# Substitutions in a minibinder against a Dietzia DUF3846 protein

The target is the DUF3846 domain-containing protein from Dietzia.

Target sequence: MSNQATALVIAVDGTTWPVETQPHIHDLEDIYPLIGARRAEVLPVNPSLNRRPGPRLAAVLNGMALDFWYGRMSAYERPRNMAATVLAQALGADNAVLHGPVVLQAGNPETGDSLPLSAEALTLLQNEVGVITSIPEIVDGITESITAFHARGEDQS

Starting binder sequence: SIEDIVDALILLLNFVSNNFPEKPKDKSVSKMIEVLIDISEELVKSPDLTEEEREDFEEFIKKYKQ

Here is the predicted structure of the unmutated complex.
């Protein structure tokens, strides 16, 4: 009847698409080709504990964390992921700058288990990336903001 | 929907507010803030906003337009 997507890919250029994962796999082999790397890192962000998320995204996540999966590589070897960085920082991951393709999954904050994103969550997240990437003046300003923020973060203890 | 776009815009306003406590000097960042102010000023007129959403847009305008 319906095909429930379980994760969202955010490409470096802001393109997004849902992907399905197999429900009984506990390894990261599905993640590696999506992030284009042989080593993966996760940045779990819990909006209910941190910054002021948008009220609809907070309601749709309903207590779940968002897990940002990305490749563990030198920042100098991979381009910045502007949309993923804005999402992460707005949800409370202060100072995070993400590079390369990023994969979003939901996460159980009590167990750490990866969980599928609901259809509502996928729609809202794709819309948020769409707004972030659609207006040139906003794209330019975000790009400079991330550059300026990164420079300040290097000097802070 | 409008509600979905509003949610995404509030997220952007929070990103900007968190990164720039004062009005920035950078030309590109200032231009983005001006666009976001213009959008915020149009949206605060909408009867479809909640009071919380309206407050978020009004607070952004007040912080940077002065």

All structures and outcomes here are computed predictions rather than measurements, and real binding may differ.

## The binder's first helix and its neighbours

What happens when the binder has alanine in place of Glu3, methionine in place of Asp7, phenylalanine in place of Leu11 and arginine in place of Met32?

This candidate is predicted to bind more weakly than the starting design, which remains the current lead. Originally, Asp7 hydrogen-bonds to the target backbone at Arg56 and Leu57, Leu11 meets target Ala90, and Met32 rests on target Ile138 and Ile142. Removing hydrogen bonds or putting a charge among isoleucines could be costly, but the candidate cannot be placed reliably enough to tell.

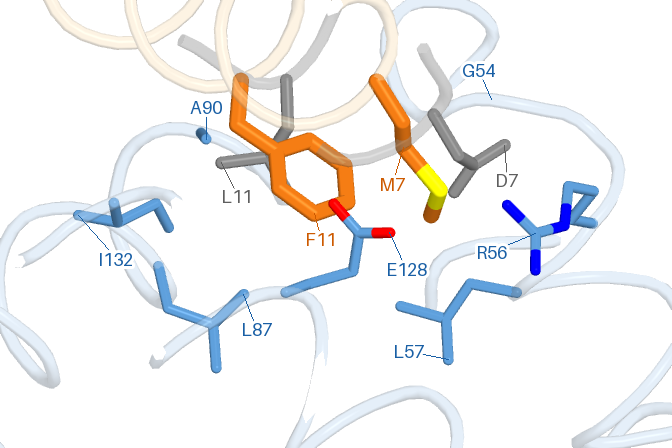
Phenylalanine in place of Leu11 and methionine in place of Asp7, with old side chains gray, new ones orange and target residues, including Arg56, Ala90 and Glu128, blue. Throughout, dashed lines are the polar contacts of just the one model drawn; a bond that most other predictions lack is treated as absent in the text.

How does the binder fare with tryptophan in place of Phe15, glutamate in place of both Phe20 and Ser28, and isoleucine in place of Val35?

Predicted affinity is much lower, and no dependable complex emerges. In the current lead, Phe15 lies against target Val86, Gln89 and Ser145, where tryptophan may be too bulky. Ser28 faces target Asp140 and Glu144, which could repel a glutamate.

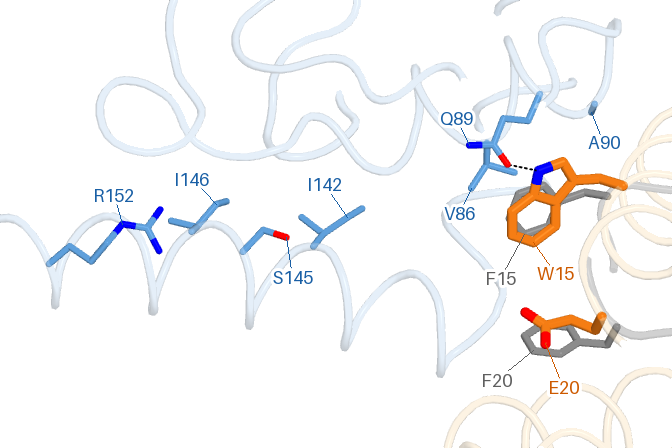
Tryptophan in place of Phe15 and glutamate in place of Phe20, with target Val86, Gln89 and Ser145.

What follows from aspartate in place of Glu3, arginine in place of Leu9, histidine in place of Phe15 and phenylalanine in place of Asp26?

The modelled interaction gets far weaker. Leu9 and Phe15 ordinarily cover target Val131 and Val86, respectively. Their more polar replacements probably suit those valines poorly, although the new contacts are uncertain.

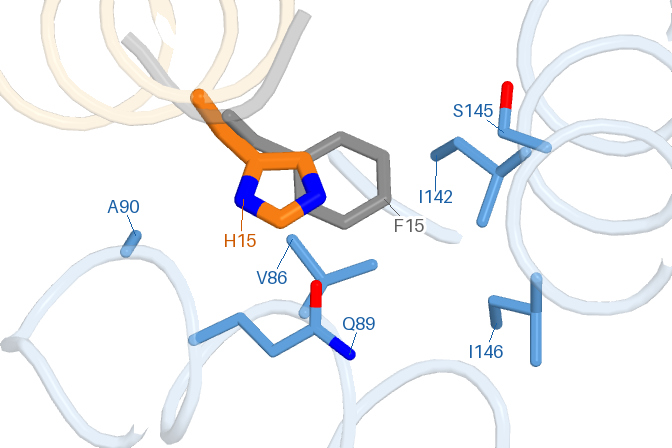
Histidine in place of Phe15, laid onto the earlier pose, with target Val86, Gln89 and Ile142.

What about arginine in place of Leu12 and glutamate in place of Phe15?

The pair is predicted to impair binding severely, leaving the binder's position unresolved. Leu12 normally nestles against target Ile138 and Ile142, one helical turn from Phe15. Burying charged groups on this oily surface would likely mean stripping away their water for little return.

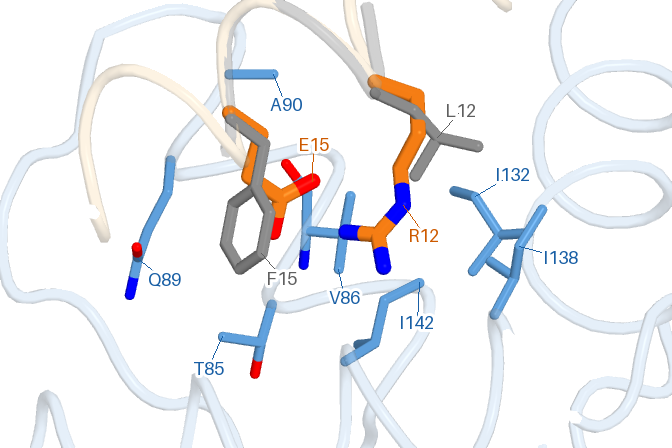
Arginine in place of Leu12 and glutamate in place of Phe15, laid onto the earlier pose, with target Val86, Ile138 and Ile142.

How does phenylalanine in place of Leu12, with valine in place of Ser28, compare?

It comes out far behind in the prediction, with no trustworthy placement. A rigid ring may fit target Ile138 and Ile142 less well than leucine does, despite being hydrophobic too. Valine also removes a polar group beside target Asp140 and Glu144, so either substitution could be responsible.

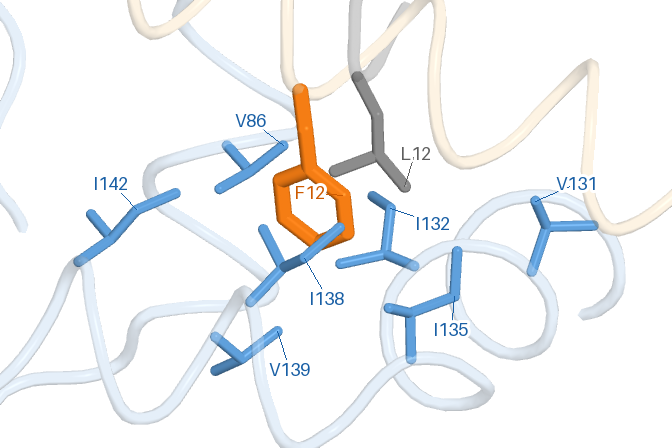
Phenylalanine in place of Leu12, with target Ile132, Ile138 and Ile142.

## Around the ends of the first helix

What is the effect of aspartate in place of Asn19 and histidine in place of Asp26?

Predicted affinity is about the same, and neither substitution is kept. Binder position 19 trades a hydrogen bond with target Gln89 for a salt bridge with target Arg51. His26 still touches target Glu144, without aspartate's like charge. These apparently favorable charge changes bring no clear net gain.

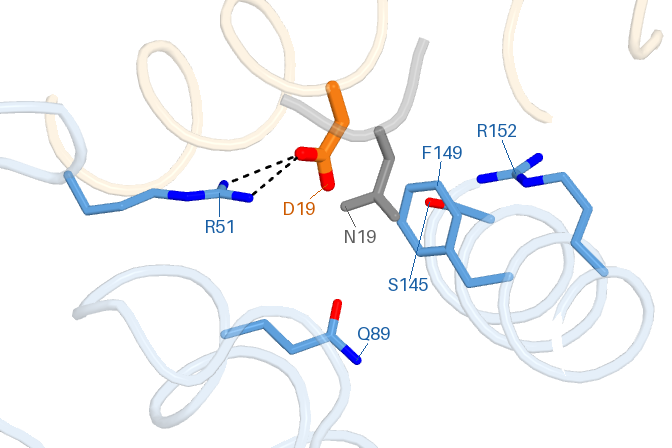
Aspartate in place of Asn19, with target Arg51 and Gln89.

Where does a candidate with alanine in place of Asn14 and proline in place of Asp26 stand?

It is predicted to bind much more weakly, and its arrangement on the target is unclear. Alanine cannot reproduce the side-chain hydrogen bond from Asn14 to the backbone of target Arg52. Proline may also constrain the binder loop beside target Glu144.

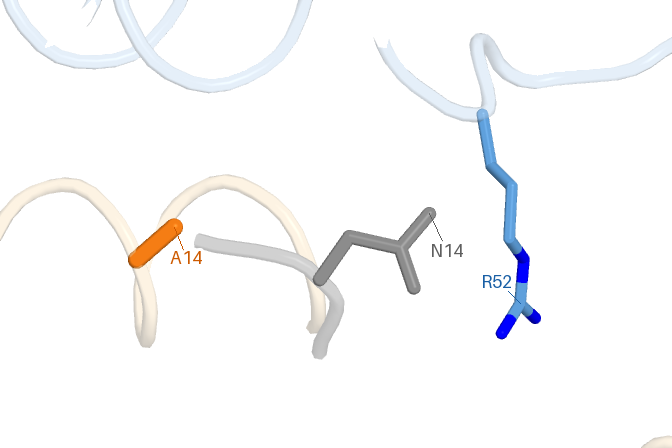
Alanine in place of Asn14, laid onto the earlier pose, with target Arg52.

What comes of aspartate in place of Glu3 and proline in place of Ala8?

The modelled interaction is essentially unchanged in strength, so the starting design stays. Asp3 meets target Arg56 through a backbone hydrogen bond. Pro8 keeps alanine's contacts with target Glu128 and Val131 and adds target Asn127, while binder Asp4 loses its hydrogen bond to that residue. The gains and losses may cancel.

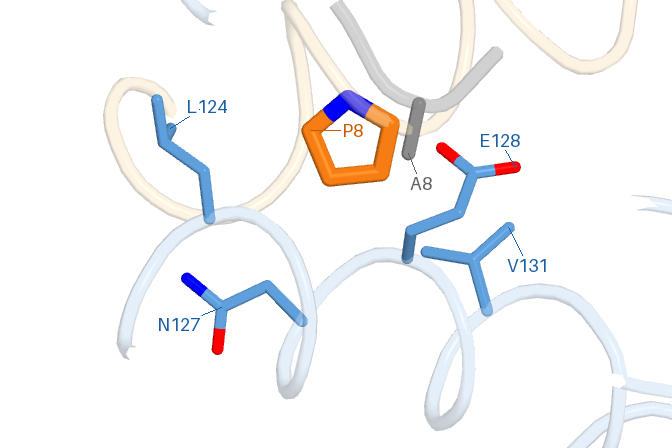
Proline in place of Ala8, with target Asn127, Glu128 and Val131.

## The second helix and the loop before it

How does the prediction respond to glycine in place of Glu3, valine in place of Asp26, proline in place of Lys31 and isoleucine in place of Met32?

The candidate comes out far behind, without a reliable bound structure. In the current lead, Lys31 touches target Glu137 and Met32 spans target Ile138, Gly141 and Ile142. Proline could distort this stretch of helix, and branched isoleucine may lack methionine's flexible reach.

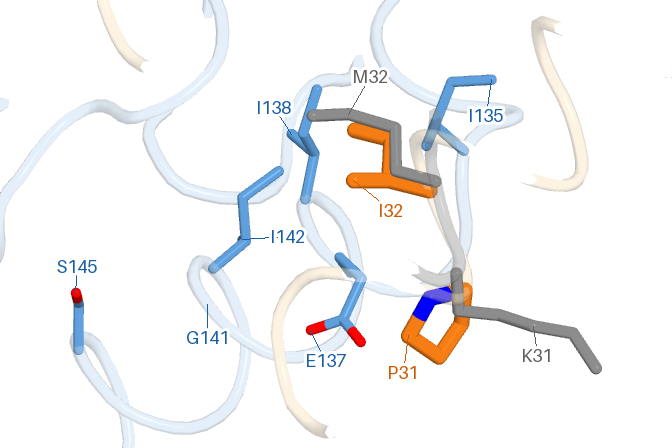
Isoleucine in place of Met32 and proline in place of Lys31, with target Glu137, Ile138 and Ile142.

What do tryptophan in place of Lys31 and valine in place of Leu36 do?

Together they are predicted to impair binding greatly. Tryptophan removes a positive charge beside target Glu137, and valine shortens a side chain that reaches target Ile138. Both are plausible costs, but the new geometry is too uncertain to confirm either.

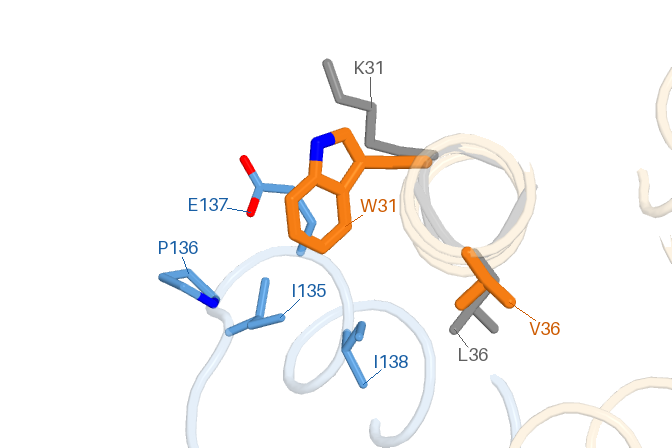
Tryptophan in place of Lys31 and valine in place of Leu36, laid onto the earlier pose, with target Glu137 and Ile138.

What happens with lysine in place of Ser28 and serine in place of Gln66?

This candidate is predicted to bind more tightly and becomes the current lead, carrying both substitutions forward. Lys28 meets target Asp140 and Glu144 as serine did, but offers an opposite charge. Binder position 66 has no lasting target contact before or after, so lysine is the likelier cause, though it is not tested alone. Elsewhere, binder Ile10 gains contact with target Gly54, and Leu12 loses touch with target Ile142.

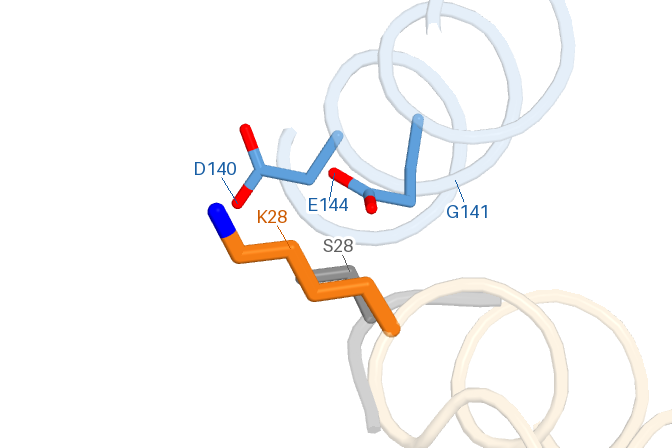
Lysine in place of Ser28, with target Asp140, Gly141 and Glu144.

## The face shared by the first two helices

How does the current lead respond to asparagine in place of Leu11, isoleucine in place of Phe15, threonine in place of Asn18 and glutamine in place of Glu53?

Its modelled interaction gets much weaker. Asn11 gives up leucine's contacts with target Leu87 and Ala90 for hydrogen bonds to target Glu128 and the Gly54 backbone. Ile15 keeps phenylalanine's partners, but Thr18 loses target Arg51, and binder Asp7 loses its hydrogen bonds to the target backbone. The new polar contacts apparently fail to repay these losses.

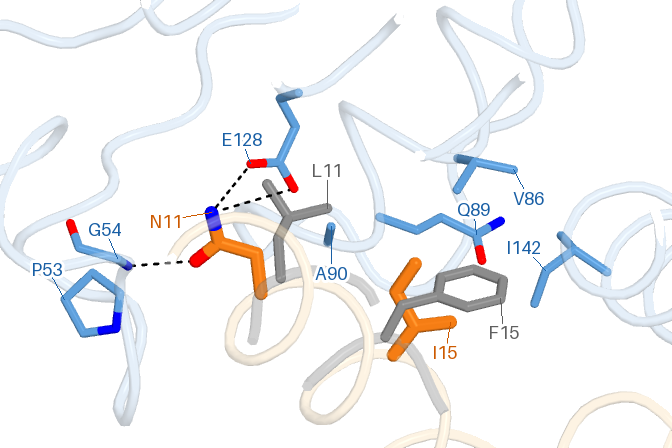
Asparagine in place of Leu11 and isoleucine in place of Phe15, with target Gly54, Val86, Ala90 and Glu128.

What results from valine in place of Asn18, phenylalanine in place of Val29, isoleucine in place of Leu36 and methionine in place of Ile39?

Predicted affinity is much higher, and all four substitutions enter the current lead. Binder position 18 switches from target Arg51 to Asp94, while Phe29 reaches target Ser145 as well as Glu144. Ile36 retains target Ile138, and Met39 settles against target Ile135, which isoleucine only grazed. Binder Asp7 also gains a salt bridge with target Arg56 while losing its bond to that residue's backbone. Fuller surface coverage may explain the gain, but no single substitution can claim it.

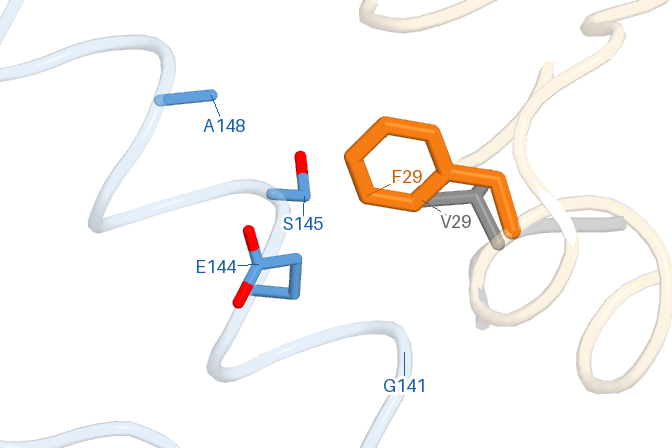
Phenylalanine in place of Val29, with target Gly141, Glu144 and Ser145.

And lysine in place of Asp26, together with alanine in place of Phe29?

These are predicted to improve binding, and both pass into the current lead. Asp26 by now has no persistent target contact, whereas Lys26 reaches target Glu144. Ala29 gives up the ring's contacts but makes a backbone hydrogen bond to the same glutamate. Charge attraction may contribute, and with Lys26 present a large side chain at position 29 appears unnecessary.

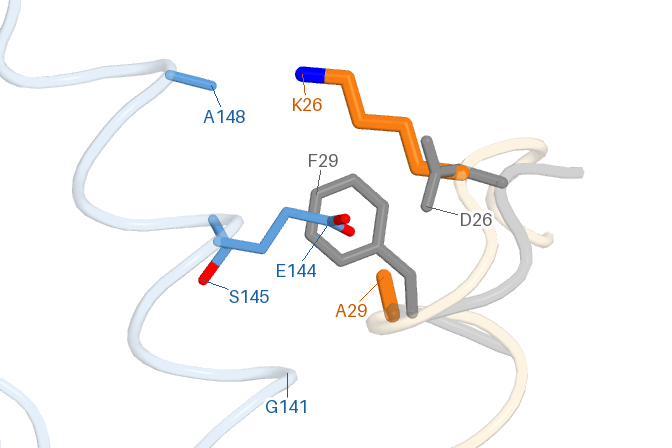
Alanine in place of Phe29 and lysine in place of Asp26, with target Glu144 and Ser145.

How do tryptophan in place of Asn19 and tyrosine in place of Lys27 affect the binder?

It is predicted to bind far more weakly. Trp19 abandons the hydrogen bond to target Gln89 and lies against target Met82, Gly141 and Ser145. The binder shifts, and its Glu3 and Asp4 lose hydrogen bonds to target Arg56 and Asn127. Position 27 has no stable target contact in either form, so tryptophan may be what pulls the helix out of line.

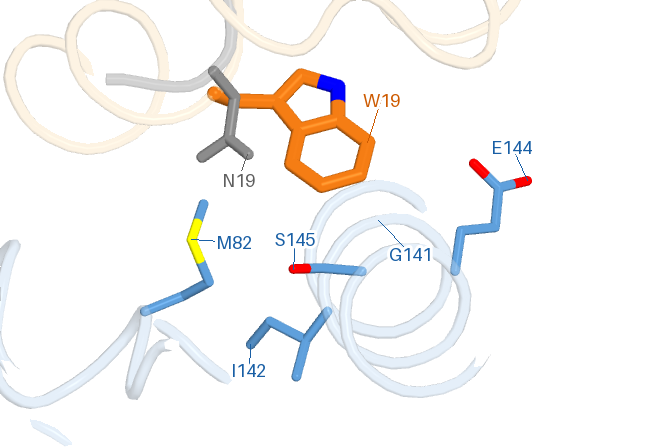
Tryptophan in place of Asn19, with the old binder laid onto the new pose beside target Met82, Gly141 and Ser145.

What is predicted for phenylalanine in place of Leu12 with tyrosine in place of Lys31?

The modelled interaction gets weaker, and the binder sits differently. Leu12 contacts target Ile132 and Ile138, whereas Phe12 meets target Ile135, Ile138 and Val139. Binder position 31 leaves target Glu137 for Thr143. Again a ring at position 12 may fit poorly, but the lost positive charge could also matter.

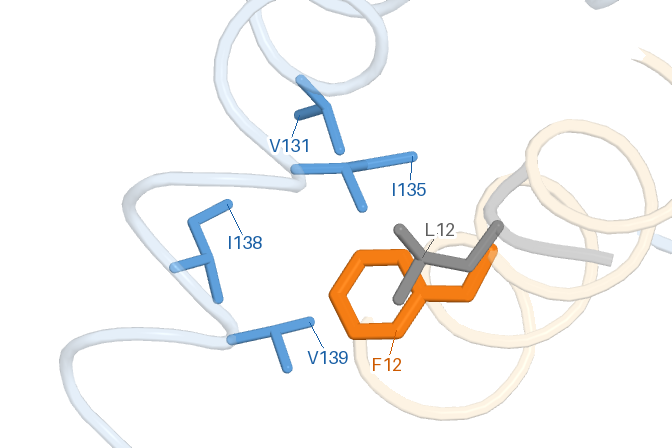
Phenylalanine in place of Leu12, with the old binder laid onto the new pose beside target Ile135, Ile138 and Val139.

## Along the first helix

What changes with serine in place of Ile5 and tryptophan in place of Ser17?

The candidate comes out behind in the prediction. Ser5 loses isoleucine's hold on target Val131, while Trp17, like serine before it, only brushes target Arg51. Binder Asp7 regains hydrogen bonds to the target backbone, but Glu3 and Asp4 lose theirs to target Arg56 and Asn127. Ile5 may help seat the start of the helix.

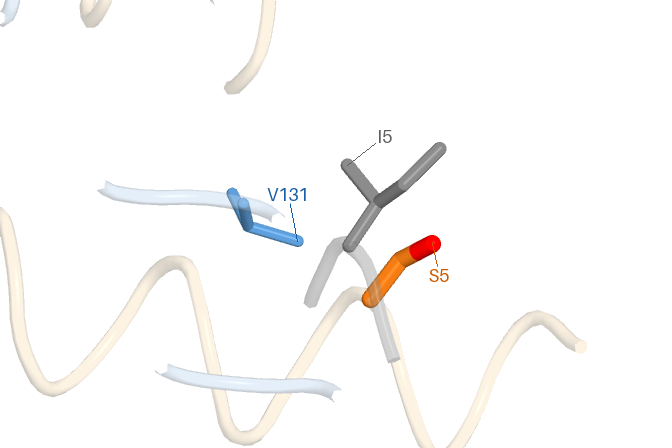
Serine in place of Ile5, with target Val131.

How about tyrosine in place of Phe15 and tryptophan in place of Ile36?

Predicted affinity is far lower, and the binder cannot be positioned with confidence. Phe15 now sits among target Val86, Gln89 and Ile142, where an added hydroxyl might lack room or a partner. Tryptophan could equally crowd the spot where Ile36 meets target Ile138.

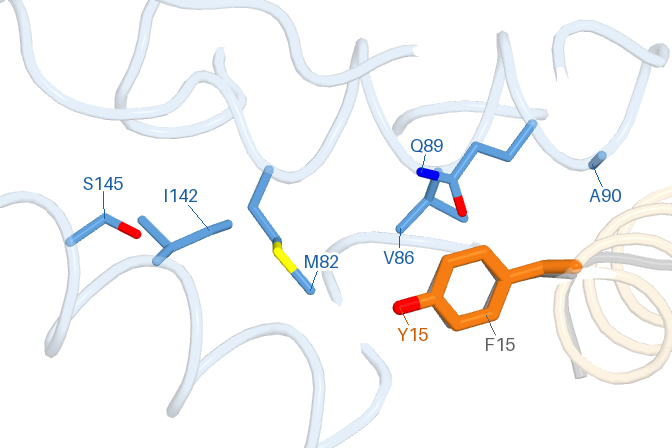
Tyrosine in place of Phe15, with target Val86, Gln89 and Ile142.

What is the outcome of tryptophan in place of Asn14, serine in place of Phe15, histidine in place of Lys28 and valine in place of Met32?

The set is predicted to impair binding greatly, and the binder adopts another arrangement. Trp14 loses asparagine's hydrogen bonds to the target backbone at Arg52 and Ala90. Ser15 leaves the phenylalanine site for target Ile132, His28 only skims target Glu137, and Val32 touches target Ile135 instead of methionine's partners. Losing several anchors together probably explains the move.

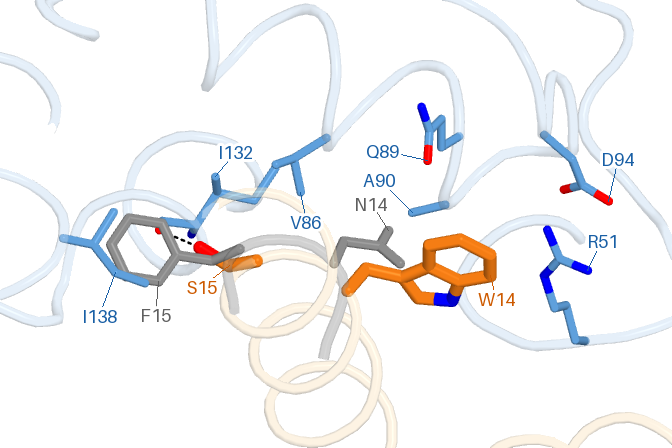
Tryptophan in place of Asn14 and serine in place of Phe15, with the old binder laid onto the new pose beside target Arg51, Ala90 and Ile132.

## The whole interface

The best design is the candidate that introduces Lys26 and Ala29, and it also carries Val18, Lys28, Ile36, Met39 and Ser66. It is predicted to bind much more tightly than the starting design, with a confidently modelled interface.

Final binder sequence: SIEDIVDALILLLNFVSVNFPEKPKKKKASKMIEVIIDMSEELVKSPDLTEEEREDFEEFIKKYKS

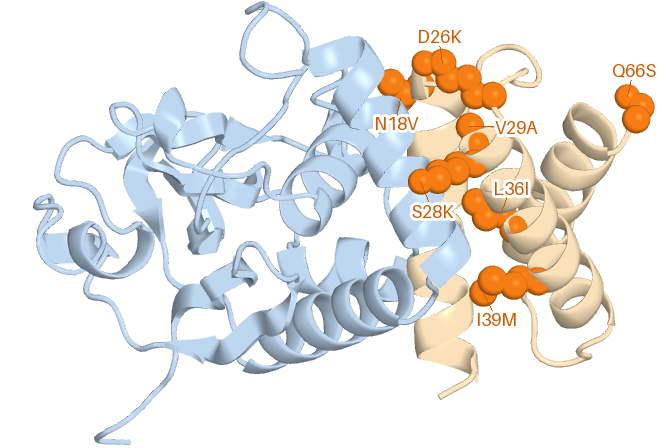
The final complex, with the target pale blue, the binder pale orange and side chains that differ from the start as orange spheres.

The predictions favor a hydrophobic centre of closely matched shape. On the binder's first helix, Leu11 covers target Leu87, Ala90 and Leu91, Leu12 meets target Ile132 and Ile138, and Phe15 meets target Val86 and Ile142. Ile5 extends this strip to target Val131. The second helix adds flexible Met32 and Met39 and aliphatic Val35 and Ile36 over target Ile135, Ile138 and Ile142.

Around that centre, they favor complementary polar groups: acidic Glu3, Asp4 and Asp7 near target Arg56, Asn14 bonding to the target backbone, and a small polar residue at position 19. Lysines at binder positions 26, 28 and 31 suit the target's acidic edge of Glu137, Asp140 and Glu144, with alanine sufficient at position 29.

The predictions argue against polar, charged or bulkier replacements at binder positions 11, 12 and 15, and against large rings at 19, 31 and 36. Every candidate that replaces Asn14, Phe15, Lys31 or Met32 also comes out behind. Because substitutions always arrive in groups, these preferences are inferred from patterns, but together they favor preserving the hydrophobic centre, extending its coverage and matching charges around its rim.